# Designing a minibinder for an FHA domain-containing protein

The target was an FHA domain-containing protein from Actinomycetes.

Target sequence: MTGIELGGGPITVGRASPEHAPDVELGPDPQRWVGRLHCTLDFADGMWSVTDNASVNGTLLRHGDVTERLQGRKRLQHGDTLLILGDMTAGGEPLYWELTFLDPHTTQPAPFGPPTPVRHTGPALRYDWVAARAYRVENGVETPITGLRPQGHQLLRYMAGRSTGGASVACDHQALITALWGPREEWAPHRSYTRSDLAGVVRAVRRCIEVDPSRPSILETVTGIGYRLNVSGPAT

Starting binder: MARRYVPMLYLFPPDPDPDADRLDVEVRAGDLVARLVRRERRDGRPVAVLETSDGRRLEVPLRPLRRLSVDPVAVYDALRA

Here is the predicted structure of the unmutated complex.
């Protein structure tokens, strides 16, 4: 555990790079789980807040017993913890950087409201950000996804993170290659990653998530562009 | 002059290694500092034992994050008590 005093200005949290050093460095991070400017803490109007800077793996906020994916700018209160994916075990369990915030000027925070149940019709994916687990959703019935390899999990987590309010977005081939293997200048000297490598990962994921992998309806091909993951939206 | 209380961020790495308990642990509340002396079991419960800069000993429950960890919020609140 390392303690850091917070100053008055915006405070960046992330992985160091040759071009940028964040104010709070999370490292070593050789597999690049953490974004270079992953999130920002700022103090304004007598309150601390946190913002995820469109990180690949997202930022979670734990407030009391409730943990949620950070969307937009959120108030940061005494005892809150940020969770940032920093590794995965061989068994697929997520390992988080945990950043616990202490504010001497804040009274005990009020709890978040209760989570709203998620209901969905039709085949889609629901990603549980806290547990780092995926579920197939059919007519309101959830089935756990099993057999995901680590790269397949990374693909689903990335694509689920591109959705906003349950709206699915097509991800182009290059964005997906970069999400799985990093930018080209960071590849091992003898390694090259192509659309064919991406298609292999997509095929393996389809075997785990699709009702019928030969007729994919959850992880769809968008011809000439890339792929789209159909996600379960928030509850009604 | 009295030392100003400042906001803090406490970082816990994603290290699964149970032998990584060699981390220096220090929690500050104003001019008071609590430093971890040892982890032990009290009545079957895992606790952190800390010494404070004002000569107190604190015993706070260890927090089950990924392993038993010192809870900086619990220590800070005990320092202020």
């Amino acid at each position: 555990m390392t303690g850091i005093e917070l100053g008055g200005g915006p405070i960046t949290v992330g992985r160091a790079s040759p071009e940028h050093a964040p104010d709070v460095e999370l490292g070593p991070d050789p597999q690049r789980w953490v974004g270079r400017l992953h999130c920002t803490l700022d103090f304004a109007d007598g309150m601390w807040s946190v913002t995820d800077n469109a990180s690949v793996n997202g930022t979670l906020l734990r407030h009391g017993d409730v943990t949620e994916r950070l969307q937009g700018r959120k108030r940061l209160q005494h005892g809150d913890t940020l969770l940032i994916l920093g590794d995965m075990t061989a068994g697929g369990e997520p390992l988080y950087w945990e950043l616990t915030f202490l504010d001497p000027h804040t009274t005990q925070p009020a709890p978040f409201g209760p989570p709203t149940p998620v209901r969905h019709t039709g085949p889609a994916l629901r990603y549980d950000w806290v547990a780092a687990r995926a579920y197939r959703v059919e007519n309101g019935v959830e089935t756990p996804i099993t057999g995901l390899r680590p790269q397949g999990h990374q693909l689903l987590r990335y694509m689920a993170g591109r959705s906003t309010g349950g709206a699915s977005v097509a991800c182009d081939h290059q964005a997906l290659i970069t999400a799985l293997w990093g930018p080209r200048e960071e590849w091992a000297p003898h390694r090259s990653y192509t659309r064919s490598d991406l298609a292999g990962v997509v095929r393996a994921v389809r075997r785990c998530i699709e009702v019928d992998p030969s007729r994919p309806s959850i992880l769809e091909t968008v011809t000439g562009i890339g792929y789209r993951l159909n996600v379960s939206g928030p509850a009604t | 002059m009295a030392r100003r209380y400042v906001p803090m961020l406490y970082l816990f790495p994603p290290d699964p290694d149970p032998d990584a308990d060699r981390l220096d642990v220090e929690v500050r509340a104003g001019d008071l500092v609590a430093r971890l002396v040892r982890r032990e079991r009290r009545d079957g419960r895992p606790v952190a034992v800390l010494e404070t800069s004002d000569g107190r000993r604190l015993e706070v429950p260890l927090r089950p994050l990924r392993r038993l960890s010192v809870d900086p919020v619990a220590v800070y609140d005990a320092l202020r008590a």

All structures and outcomes here were predicted computationally, and none was tested by experiment.

## Step 1

The binder's first mutations were M to F at position 8 and P to I at position 13. Strand residue M8 had touched target G3, I4 and E5 and made a backbone hydrogen bond with L102; loop residue P13 had rested on target W97.

Together they were predicted to impair engagement, and were dropped. The variant could not be placed reliably on the target. A rigid ring may fit position 8 poorly, but either mutation could have been responsible.

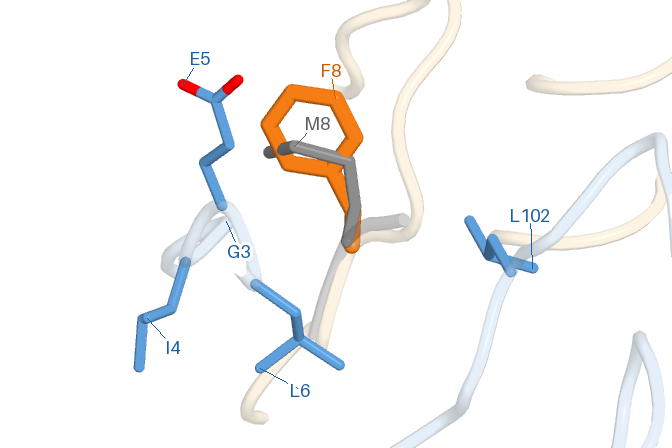
M to F at position 8 near target G3, I4, E5 and L102, with the old side chain gray, the new one orange and target residues blue. The close-ups each come from a single predicted structure, whose polar contacts are dashed; a bond that most other predictions lack is treated as absent in the text.

## Step 2

Next came Y to L at position 5 and P to V at position 72. Binder Y5, in a loop, had touched target P104, and P72, in the second helix, had touched target M1 and T100.

The variant gained predicted affinity and became the best design so far. L5 and V72 retained target P104 and T100 respectively, and binder V73 reached target H78. Replacing proline may have relaxed the helix, though leucine could also have contributed.

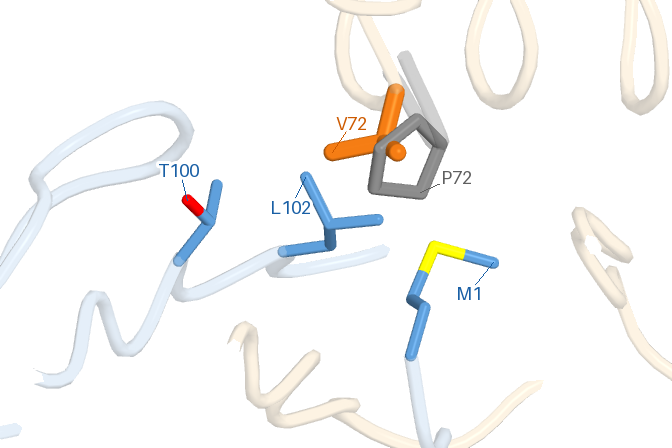
P to V at position 72, with target M1, T100 and L102.

## Step 3

This step combined R to M at position 28 with R to N at position 80. Binder R28, in the second strand, had formed a salt bridge with target E5; helical R80 had lain against target P104, hydrogen-bonding to its backbone.

According to the model, the pair decreased binding, so it was set aside. M28 only grazed target G3, and N80 found no lasting partner. Losing the positive charge beside target E5 was one plausible cost.

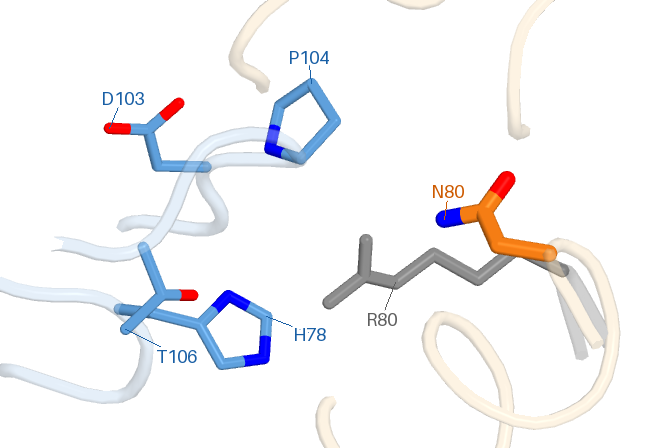
R to N at position 80, with target H78, D103, P104 and T106.

## Step 4

The mutations were L to N at position 11 and R to V at position 66. Binder L11, on the first strand, had nestled against target I4, V24 and L26, with a backbone bond to T2. Loop residue R66 had brushed target P94 and L95.

Engagement was expected to weaken, and neither was kept. N11 retained the backbone bond but traded the hydrophobic patch for target W97, while V66 lost contact. A polar amide probably suited that patch less well than leucine.

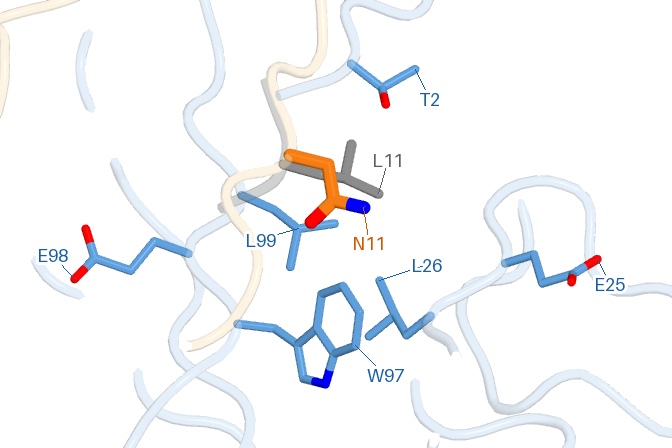
L to N at position 11 near target T2, L26, W97 and L99, with the old binder overlaid on the new pose.

## Step 5

Here the binder took P to Y at position 7 and M to R at position 8. P7, just before the first strand, had sat among target L6, W48, F101 and P104, bonding to the L6 backbone. M8 had lain along target G3 to E5.

The variant lost much of its predicted affinity and was discarded. No dependable complex emerged. Tyrosine may have crowded proline's niche, although arginine's share was unknown.

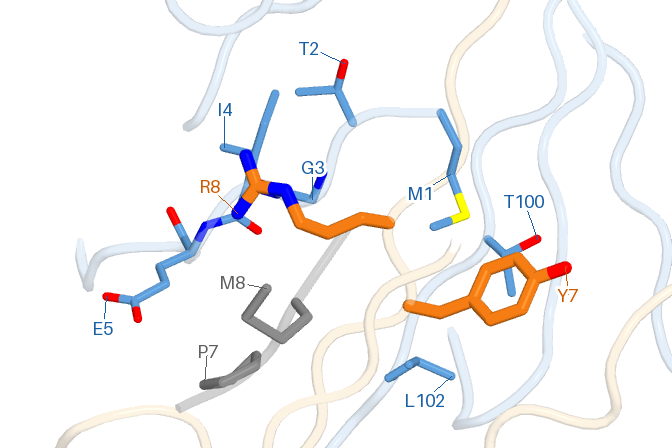
P to Y at position 7 and M to R at position 8, overlaid on the earlier pose near target M1 to E5, T100 and L102.

## Step 6

This step paired L to E at position 5 with F to P at position 12. Binder L5 had touched target P104. F12, ending the first strand, had contacted target M1 and E98 and hydrogen-bonded to the E98 backbone.

Modelled binding decreased sharply, and the pair was rejected. The binder's position became uncertain. Proline lacks a backbone NH and may have disrupted strand pairing; glutamate may also have suited nonpolar target P104 poorly.

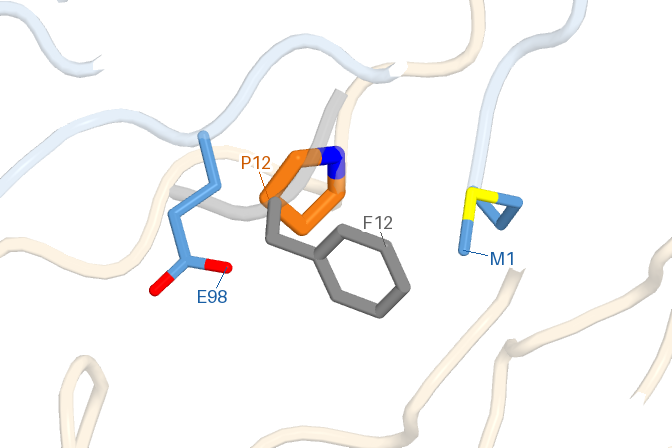
F to P at position 12, with target M1 and E98.

## Step 7

Two loop residues changed: P to E at position 13 and P to L at position 14. Binder P13 had touched target W97, and P14 target G86, L95, Y96 and W97.

Predicted engagement was impaired, so both prolines stayed. L14 kept the same partners, but E13 merely skimmed target M1 and W97. Binder L11 also slipped off target I4 and V24, and binder P16 off target L95, suggesting that the segment had shifted.

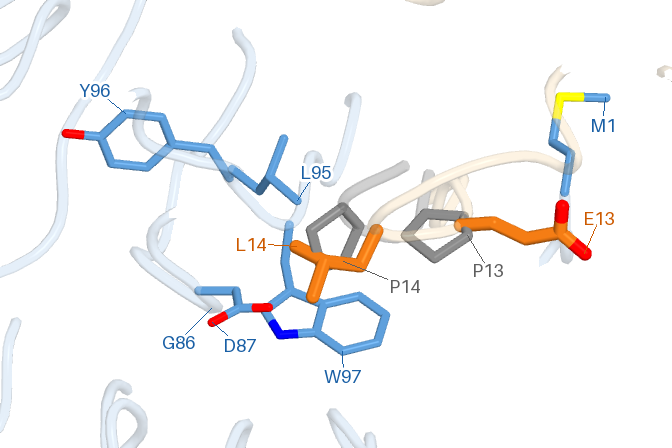
P to E at position 13 and P to L at position 14, with target M1, G86 and L95 to W97.

## Step 8

Next were F to G at position 12 and R to E at position 80. Binder F12 had rested on target M1 and E98, and R80 had hydrogen-bonded to target P104.

The variant lost predicted affinity and was not retained. G12 preserved only the backbone bond to target E98, while E80 touched target P104 without a hydrogen bond. Flexible glycine may have loosened the strand, since binder L11 again left target I4 and V24.

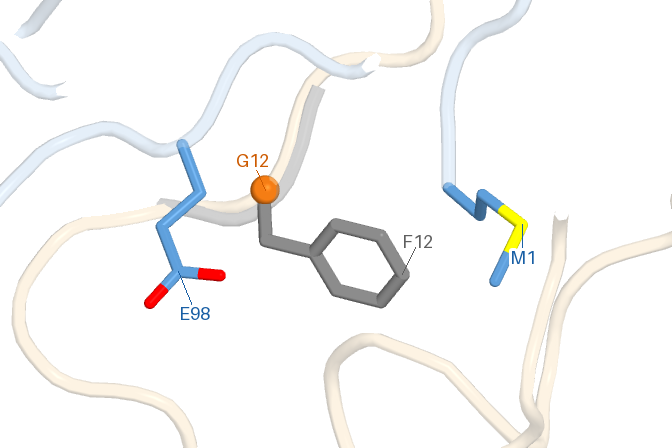
F to G at position 12, with target M1 and E98.

## Step 9

The mutations were M to Q at position 8 and V to A at position 73. Binder M8 had covered target G3 to E5, and helical V73 had touched target H78, G79 and L102.

According to the model, binding increased, making this the best design so far. Q8 kept target E5 and the backbone bond to L102, while A73 made only light contact. Binder L11 lost its bond to target T2, but binder D24 and E26 gained backbone bonds to target M1. This rearrangement of the target's N-terminus may explain the gain.

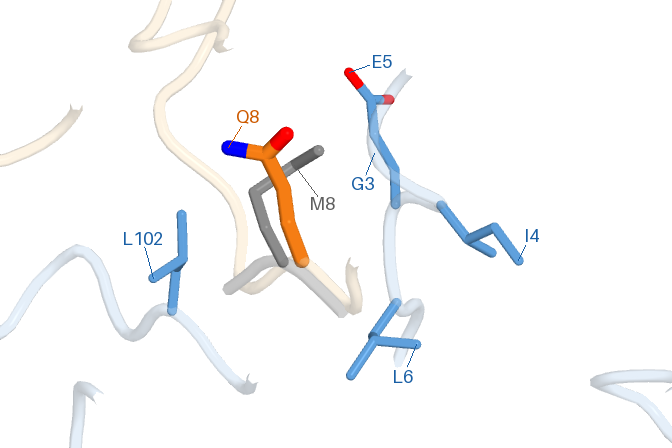
M to Q at position 8 near target G3 to L6 and L102, with the old binder overlaid on the new pose.

## Step 10

The binder then took E to D at position 59, in the fifth strand, and L to S at position 68, in a loop. Neither original residue had consistently touched the target.

Engagement was predicted to improve, and both were carried forward. D59 remained out of contact and S68 just brushed target E98, so the contacts offered little explanation.

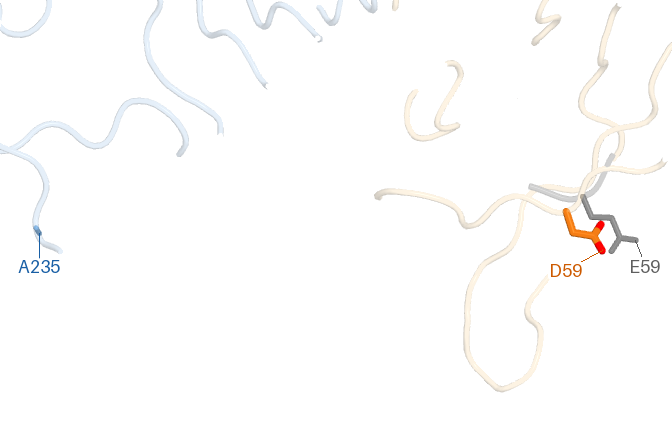
E to D at position 59, with target A235.

## Step 11

This step combined L to A at position 9 with A to E at position 73. Binder L9, on the first strand, had contacted target L6, V24, L99 and F101, with a backbone bond to I4. A73 had grazed target H78, G79 and L102.

The variant's predicted affinity fell steeply, and it was dropped. A9 kept the backbone bond but lost target V24 and F101, probably underfilling a hydrophobic pocket. E73 pressed closer to its neighbours, and binder R3 lost a salt bridge with target E5.

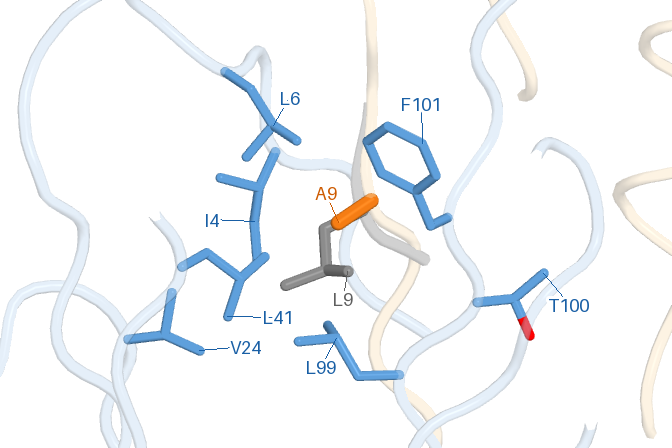
L to A at position 9, with target I4, L6, V24, L99 and F101.

## Step 12

Next came P to F at position 7 and V to A at position 72. Binder P7 had occupied the niche at target L6, W48, F101 and P104, and V72 had touched target T100.

Modelled binding decreased greatly, so neither was adopted. No trustworthy pose was found. As in step 5, an aromatic ring may have been too bulky at position 7, though alanine could also have hurt.

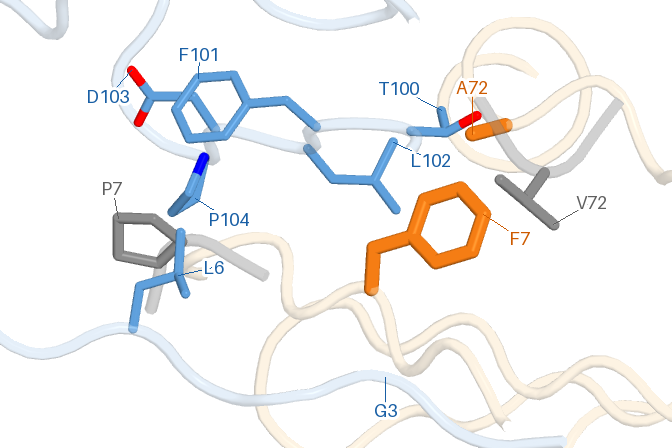
P to F at position 7 and V to A at position 72, overlaid on the earlier pose near target L6, T100, F101 and P104.

## Step 13

The first strand took Q to N at position 8, L to A at position 9 and L to Y at position 11. Binder Q8 had touched target E5, L9 had filled the pocket at target L99 and F101, and L11 had met target V24, L26 and L99.

Engagement was expected to be severely impaired, and all were discarded. The complex could not be modelled reliably. Removing both leucines probably undermined the hydrophobic packing.

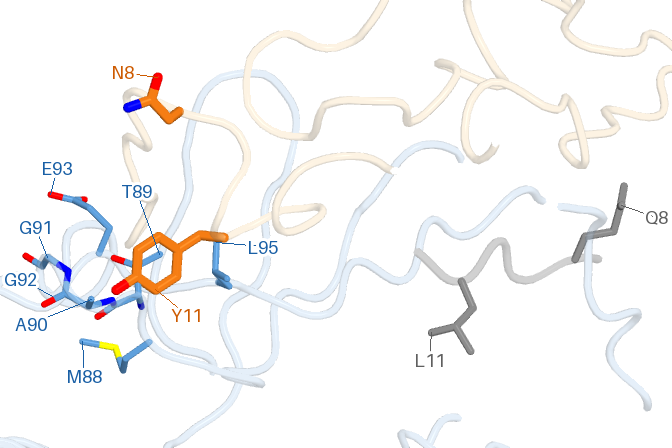
L to Y at position 11 and Q to N at position 8, overlaid on the earlier pose, with target M88 to E93 and L95.

## Step 14

The mutations were L to I at position 9, D to L at position 77 and R to F at position 80. Binder L9 had sat in its pocket, while helical D77 and R80 had hydrogen-bonded to target H78 and P104 respectively.

The variant lost heavily in predicted affinity and was rejected. With no dependable pose, the cause remained open: isoleucine branches closer to the backbone than leucine, and neither new helix side chain can form hydrogen bonds.

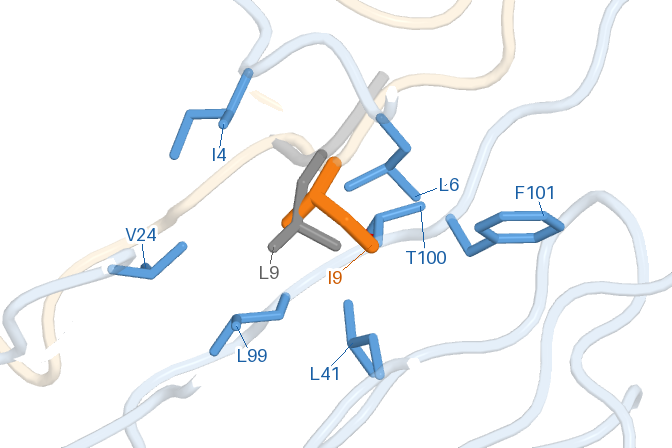
L to I at position 9, with target I4, L6, L41, L99 and F101.

## Step 15

This step brought R to K at position 3, V to T at position 25 and R to L at position 80. Binder R3, in the opening loop, had formed a salt bridge with target E5; strand residue V25 had grazed target M1; and R80 had bonded to target P104.

According to the model, binding was essentially unaffected, and the best design so far stood. K3 preserved the salt bridge and T25 the light touch. L80 lost contact, suggesting that the bond to target P104 was dispensable.

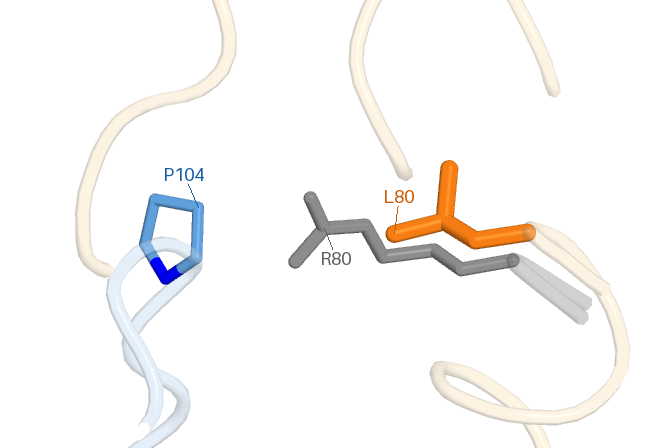
R to L at position 80, with target P104.

## Step 16

Next were L to F at position 9 and V to A at position 72. Binder L9 had touched target L6, V24, L99 and F101, and V72 target T100.

Predicted engagement was greatly impaired, and the pair was dropped. A72 still touched target T100, while F9 reached further, to target L41, L76 and L82. The ring may have strained the pocket, but alanine at position 72 also featured in step 12 and could share the blame.

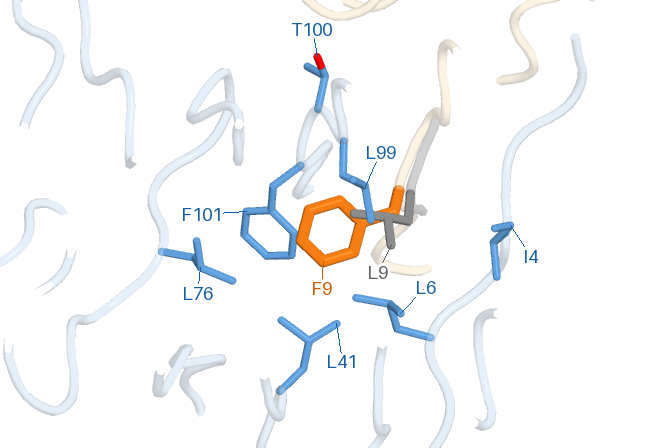
L to F at position 9, with target L6, L41, L76, L99 and F101.

## Step 17

The binder took P to Q at position 14, P to A at position 18 and D to E at position 59, restoring that glutamate. Binder P14 had touched target G86 and L95 to W97; helical P18 and strand residue D59 had no stable target partners.

The variant gained predicted affinity and was adopted. Q14 kept proline's partners, while A18 and E59 made no lasting contact. Binder P13 left target W97, but binder R22 and D24 made new contacts with target M1. Removing prolines may have let this region settle differently.

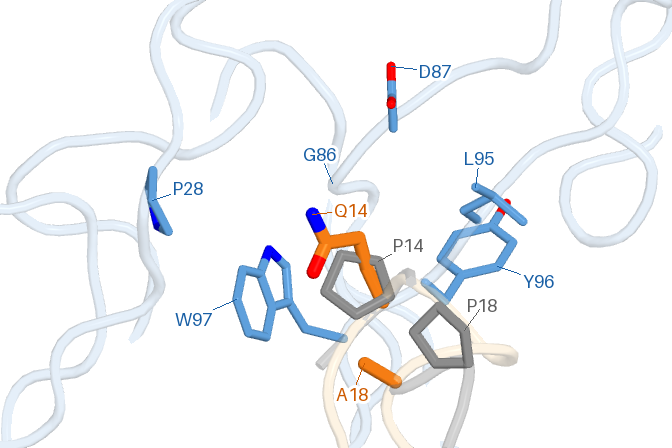
P to Q at position 14 and P to A at position 18, with target G86, D87 and L95 to W97.

## What this target wants from a binder

Step 17 gave the best design overall, predicted to bind far better than the start. It carried the new residues L5, Q8, Q14, A18, S68, V72 and A73.

Final binder: MARRLVPQLYLFPQDPDADADRLDVEVRAGDLVARLVRRERRDGRPVAVLETSDGRRLEVPLRPLRRSSVDVAAVYDALRA

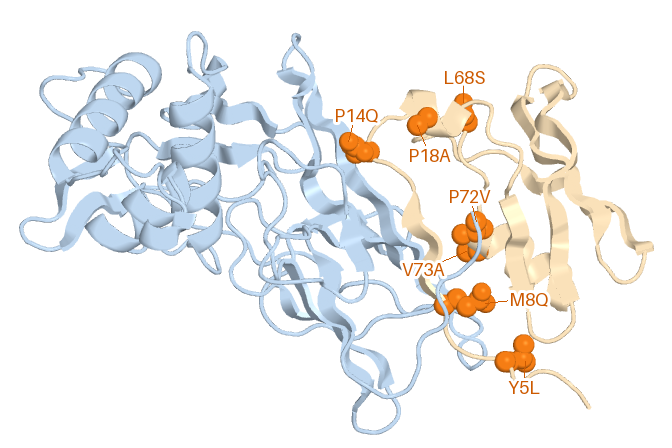
The final complex, with the target pale blue, the binder pale orange and side chains that differ from the start as orange spheres.

The predictions favor a binder strand at positions 7 to 12 that pairs through its backbone with target I4 and L6 on one side and E98, T100 and L102 on the other. They favor compact proline at 7, leucines at 9 and 11 against the hydrophobic surface around target L99, and aromatic Y10 and F12 beside target M1. Glutamine suited positions 8 and 14.

Around that strand, the favored design held target M1 through the backbones of binder D24 and E26. Positive charges at binder positions 3, 63 and 66 met target E5 and E98. On the helix, binder V72 touched target T100, and Y76 and D77 met target H78, while position 80 tolerated leucine.

The predictions argue against aromatics at 7, reshaping leucine 9, polar residues at 11, proline or glycine at 12, and alanine at 72. Because mutations always came in groups, each of these preferences remains an inference.